# Designing a minibinder against LolA

Our target was the outer membrane lipoprotein carrier protein LolA, from Gammaproteobacteria.

Target sequence: MKKPIKNPSCLKLLLLLPVLLPANAAHAVDTEWKVMQRMQSDTAVRIAYRETRILELIDQPWQGSGYLYSLAPDLMIKEQLQPERVLMGIKGDRMLYFDPVNNLRHRGELDAANPLSLHIAFFNALVNADVALLHRVYRVDFDAREQDWLMTLKPRRGDRSGLTVVISGQPGQQAERIEIRQADGDFSEFLLRKDAEGEAIETEVNRLYKELQGN

Starting binder sequence: MIEIEDDDDLSLYIIELLHQYRQGIKEAAPNSENEEEFEEKKRKVKKKLMDKLERIVKNYYKDDDDKDFKEKYEEFRKILDDFIKKWDDD

Every structure and binding effect described here was predicted by computation, and none was measured in a laboratory.

## 1. I4A+E27D

We began with I4A+E27D. Ile4, on the binder's strand, only grazed target Arg105 and His106. Glu27, on its first helix, lay against target Asp59 and Gln60 and hydrogen-bonded to their backbone, despite sharing the aspartate's charge.

As a result of these changes, predicted affinity held about level, and the starting sequence remained the working design. Ala4 had no lasting contact, and Asp27 just brushed the target's loop from Ile58 to Gln60. The glutamate's hydrogen bonds may have been worth little, perhaps offset by charge repulsion.

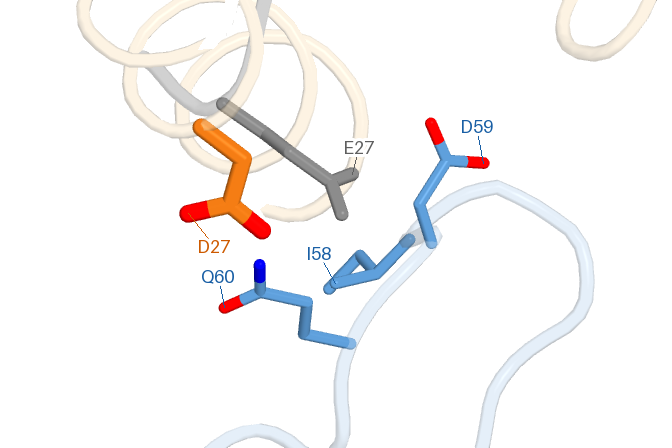
E27D beside target Ile58, Asp59 and Gln60, with the old side chain in gray, the new one in orange and target residues in blue. Dashes in these pictures mark polar contacts in a single prediction; a bond that most other predictions lack is treated as absent in the text.

## 2. D8N+L12Y

Next came D8N+L12Y. Asp8 sat in a binder loop with no steady partner, while Leu12, on the first helix, rested on target Met95 and Leu116.

Applied to this binder, the pair yielded tighter predicted binding, and the variant became the working design. Asn8 stayed free, while Tyr12 lay against target Leu116 and Ile120. Binder Ile4 also settled against target His106, and binder Lys52 gained a salt bridge to target Asp184. The larger ring plausibly suited this hydrophobic patch, although we could not separate its effect from the loss of charge at position 8.

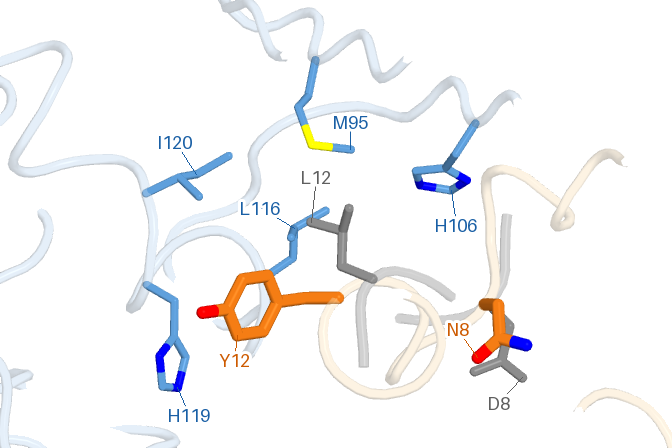
L12Y and D8N, with target Met95, His106, Leu116, His119 and Ile120.

## 3. E3V+E16R

E3V+E16R replaced two of the binder's acids. Glu3, on the strand, hardly reached target Arg105, but Glu16, on the first helix, formed a salt bridge with target Arg53.

The prediction gave reason to expect weaker binding, so the working design stayed as it was. Val3 leaned on target Arg105, and Arg16 paired with target Asp186 but brought its positive charge close to Arg53. Binder Tyr12 and Tyr13 lost their respective contacts with target Ile120 and His119. Repulsion may have outweighed the gains, which included backbone hydrogen bonds to target Arg107.

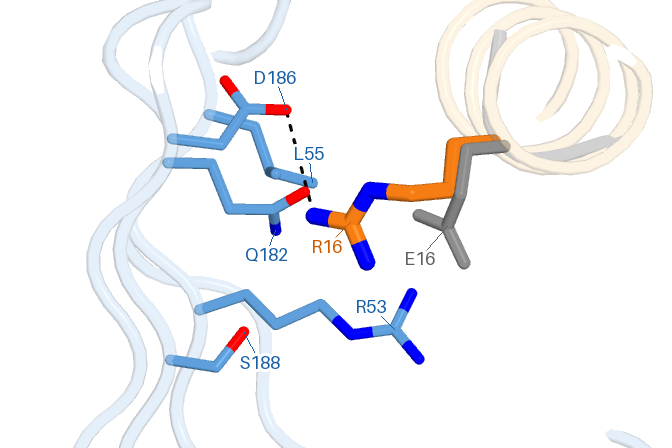
E16R among target Arg53, Leu55, Gln182, Asp186 and Ser188.

## 4. E27A+K52T

E27A+K52T shortened two side chains. Binder Glu27 had lain along the target's loop from Ile58 to Gln60, and Lys52, on the binder's second helix, had bridged to target Asp184 and Asp186.

In terms of predicted binding, this variant was far inferior to the working design and was dropped. It could not be placed reliably on the target, so we had no new contacts to interpret. The earlier tolerance of Asp27 cast suspicion on the missing lysine, but alanine removes more than aspartate does, and either change could have contributed.

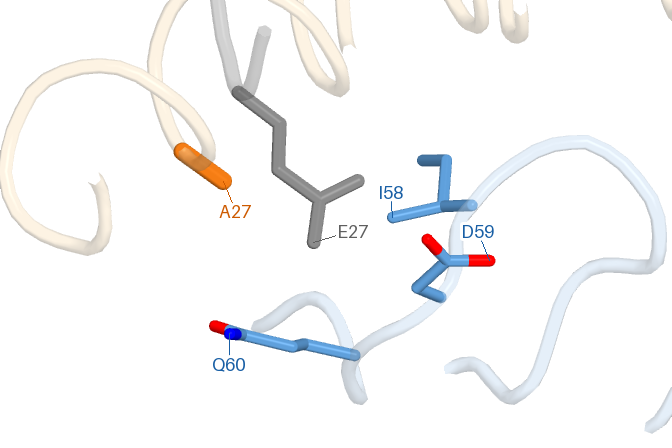
E27A, shown with target Ile58, Asp59 and Gln60.

## 5. R22A+F83K

We then came to R22A+F83K. Arg22, on the binder's first helix, formed a salt bridge with target Glu84 and a hydrogen bond with target Asn102. Phe83, on its third helix, covered target Leu104.

By the prediction, the pair probably impaired binding, and neither change was kept. Neither new side chain held on to the target, and binder Lys52 lost its bridge to target Asp184. A polar anchor and a hydrophobic contact had gone together, so the cost could have come from either.

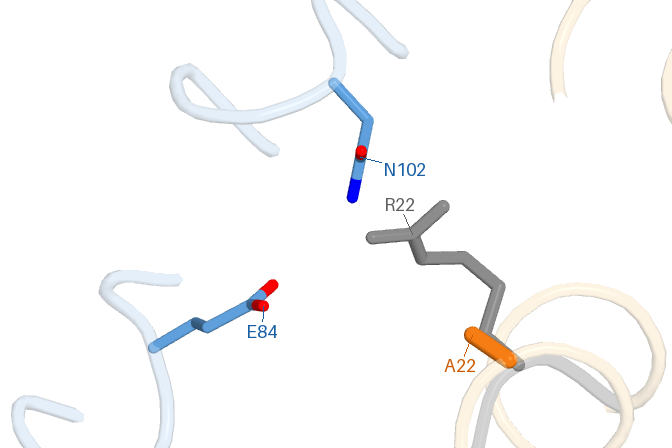
R22A near target Glu84 and Asn102.

## 6. I4L+E16K

I4L+E16K revisited two binder positions. In the working design, Ile4 nestled against target Leu104 and His106, with its backbone hydrogen-bonded to Arg105 and His106. Binder Glu16 still paired with target Arg53.

Relative to the working design, computed binding deteriorated, and the variant was set aside. Leu4 kept the backbone bonds but lost the packing, while Lys16 turned to target Asp186. Both variants with a positive residue at 16 had now fared worse, suggesting that an acid belonged opposite Arg53, though neither tested that change alone.

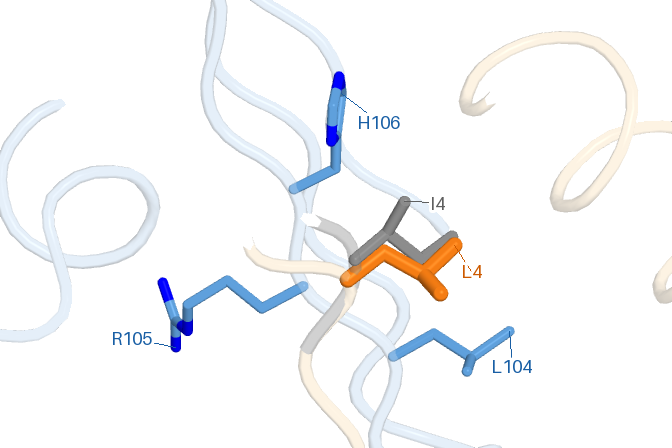
I4L alongside target Leu104, Arg105 and His106.

## 7. R55M

R55M put an uncharged chain on the binder's second helix, where Arg55 had formed a salt bridge with target Glu56.

As a result, predicted affinity fell sharply, and arginine stayed. Met55 rested against target Asp184, but could offer no opposite charge to either acid. Since this change came alone, the lost charge pairing was a likely cause.

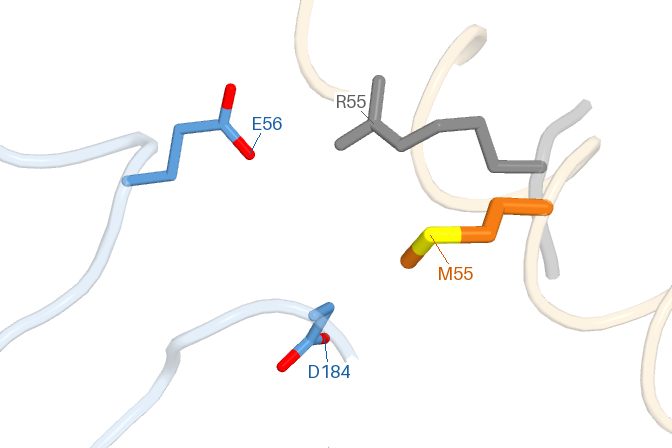
R55M with target Glu56 and Asp184.

## 8. R55Q

R55Q replaced the same binder arginine, the partner of target Glu56, with a neutral side chain capable of hydrogen bonding.

This change yielded a looser binder in the model than the working design, and it was not kept. Gln55 found no steady partner, and the contacts of binder Tyr12 and Tyr13 shifted. The penalty was smaller than with methionine, but both results suggested that this acidic part of the target favored a positive charge.

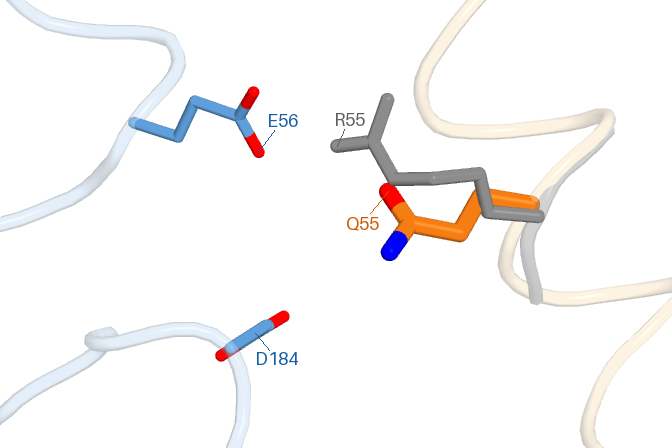
R55Q with target Glu56 and Asp184.

## 9. E5D

E5D trimmed one methylene group from an acid in the loop after the binder's strand. Glu5 had only skimmed target His106.

Here there was reason to expect stronger binding, and the variant became the working design. Asp5 touched His106 just as lightly. Farther away, binder Tyr12 and Tyr13 gained contact with target Pro115, and binder His19 hydrogen-bonded to target Arg53, while other contacts disappeared, including Tyr12's with target Ile120. The local contacts did not explain the gain.

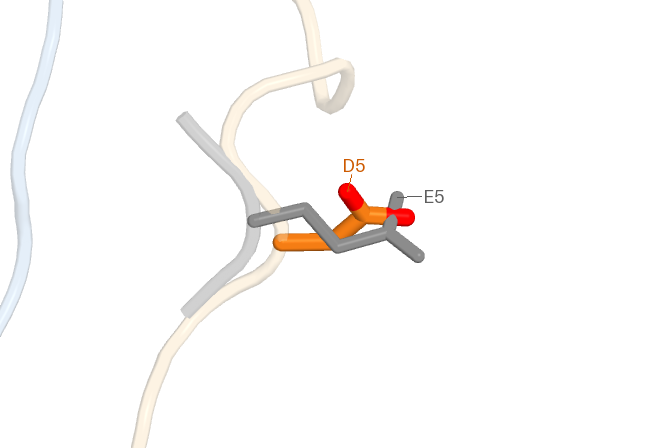
E5D, with no target residue near enough to be drawn.

## 10. Q20Y

Q20Y placed an aromatic ring on the binder's first helix. Gln20 had fitted against target Leu55 and Leu57 and hydrogen-bonded to target Asp186.

For modelled binding, this change left the variant far below the working design, and it was discarded. Tyr20 kept both leucine contacts and hydrogen-bonded to target Arg53 in place of Asp186. Although new contacts appeared elsewhere, binder Ile4, Tyr12 and Tyr13 each lost some packing. The bulky ring may have shifted how the whole helix sat.

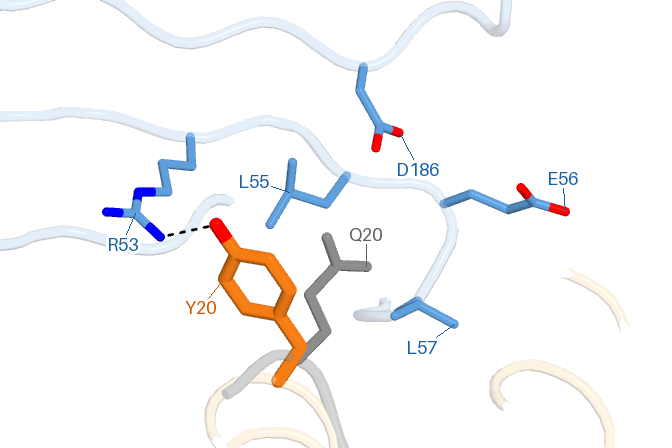
Q20Y among target Arg53, Leu55, Glu56, Leu57 and Asp186.

## 11. Y12F

Y12F removed just the hydroxyl from binder Tyr12, which by then lay against target Pro115, Leu116 and His119.

The change probably weakened binding, according to the prediction, so tyrosine stayed. Phe12 retained target Leu116 but otherwise moved to target Met95, His106, Arg107 and Gly108. Meanwhile, binder Ile4 lost its packing with target Leu104 and its backbone bond to target Arg105. The hydroxyl may have kept the ring by the target's helix, away from a position that disturbed the strand pairing.

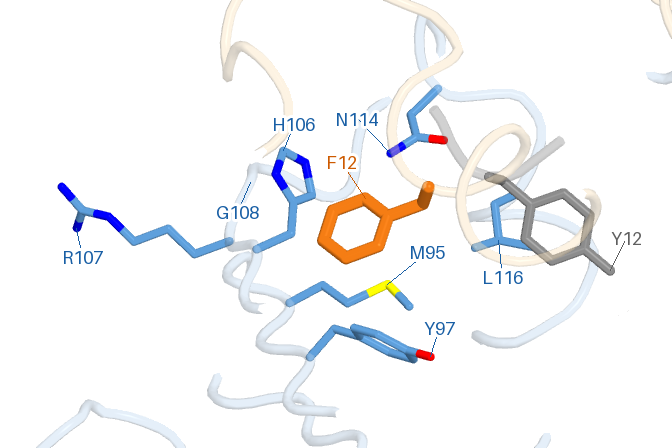
Y12F with target residues including Met95, His106, Arg107, Gly108 and Leu116.

## 12. D6E+L49M

D6E+L49M lengthened two binder side chains. Asp6, in the loop after the strand, scarcely reached target His106 and Arg107. Leu49, on the binder's second helix, touched target Leu57.

Compared with the working design, predicted binding improved, and both changes were carried forward. Glu6 formed a salt bridge with target Arg94 and lay along target Arg107, while Met49 kept the leucine contact. Binder Tyr60 also gained a hydrogen bond to the backbone of target Arg160, and binder Trp87 met target Asn102. Glutamate's extra reach was an appealing explanation, but methionine may have helped too.

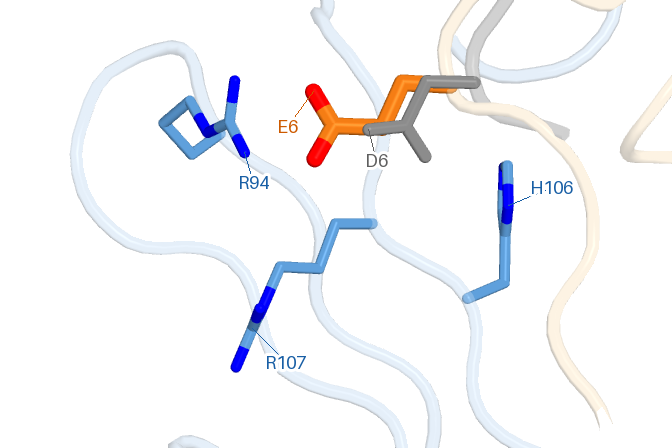
D6E near target Arg94, His106 and Arg107.

## 13. Y12F+D90Q

Y12F+D90Q altered the binder tyrosine beside target Pro115, Leu116 and His119, together with the binder's terminal Asp90, which had no stable contact.

With these changes, computed affinity decreased, and the working design stood. Gln90 remained free. Phe12 again shifted toward target Met95 and His106, and binder Ile4 again lost its backbone bond to target Arg105. This resembled Y12F alone, with no sign of rescue from the terminus.

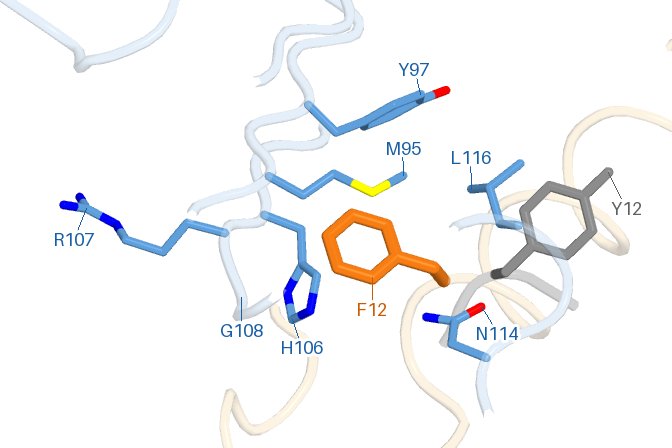
Y12F in this variant, with target Met95, Tyr97, His106 and Leu116 among the residues drawn.

## 14. Y12F+E27V

Y12F+E27V made two sites on the binder's first helix less polar. Tyr12 had faced the target's helix around Leu116, and binder Glu27 had hydrogen-bonded to the backbone of target Asp59 and Gln60.

Together they yielded looser predicted binding, and neither was adopted. Val27 made contact with target Ile58, Gln60 and Trp62, without those bonds. Phe12 shifted as before, and this time binder Ile2 lost its backbone bonds to target Asn103 and Arg105. Disturbed strand pairing again seemed a likely cause, leaving valine's own effect unclear.

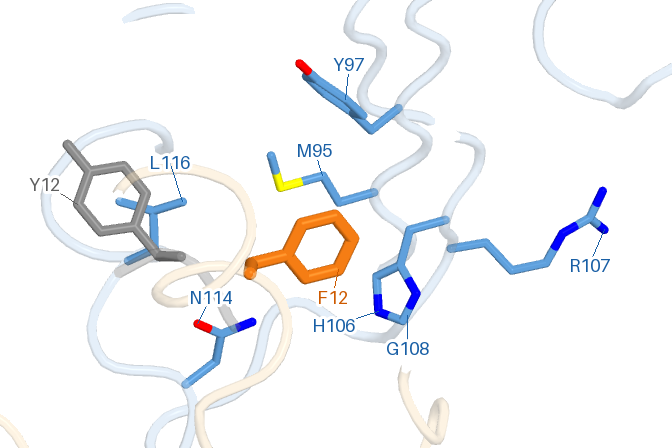
Y12F amid target residues including Met95, His106, Asn114 and Leu116.

## 15. Y12F+N59K

Y12F+N59K combined the change at binder Tyr12, next to target Leu116, with one on the binder's second helix, where Asn59 lightly touched target Arg160.

There was reason to expect weaker binding, and the working design was retained. Lys59 lay against Arg160 and hydrogen-bonded to it through its own backbone. Phe12 moved toward target Met95, however, and binder Ile2 lost its backbone bonds to target Asn103 and Arg105. Every phenylalanine variant had given up some strand pairing, which plausibly explained their shared outcome.

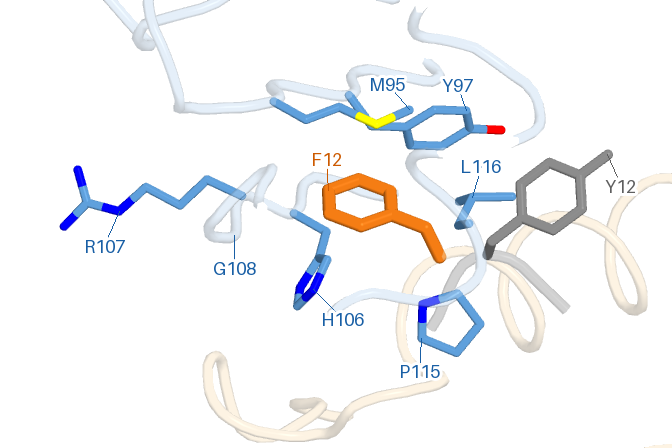
Y12F with target residues including Met95, His106, Pro115 and Leu116.

## What the predictions favored

The best design carried E5D+D6E+D8N+L12Y+L49M. It was predicted to bind far better than the start, with a confidently modelled interface.

Final binder sequence: MIEIDEDNDLSYYIIELLHQYRQGIKEAAPNSENEEEFEEKKRKVKKKMMDKLERIVKNYYKDDDDKDFKEKYEEFRKILDDFIKKWDDD

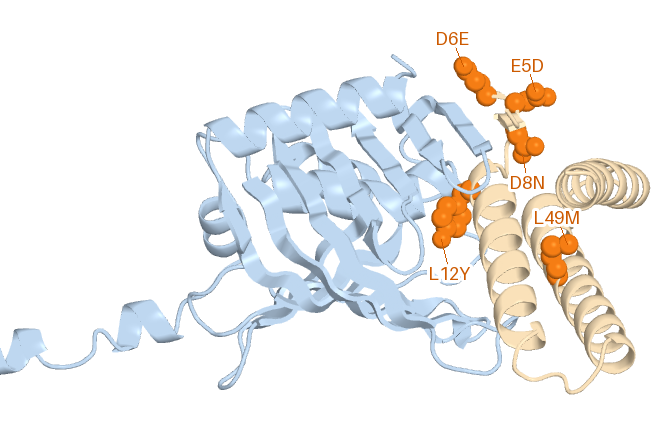
The whole final complex, with the target in pale blue, the binder in pale orange and side chains that differ from the start as orange spheres.

So what did LolA want from a binder? The predictions favored a strand, carrying Ile2 and Ile4, paired with target Asn103 to His106, and a tyrosine at binder position 12 against target Pro115, Leu116 and His119. Hydrophobic binder residues Met49 and Phe83 covered target Leu57 and Leu104, respectively. Aspartate was preferred to glutamate at binder position 5, for reasons that remained unclear.

They also favored matched charges: binder Glu6 and Glu16 opposite target Arg94 and Arg53, binder Lys52 and Arg55 at the target's acidic patch of Glu56, Asp184 and Asp186, and binder Arg22 near target Glu84 or, in the final model, Asp99. Of these, only Arg55 was tested alone.

The clearest things to avoid in the binder were neutral replacements at 55, a bulky ring in place of Gln20 and phenylalanine at 12. Paired changes also argued, less directly, against a positive charge at 16 and against giving up Arg22, Lys52 or Phe83.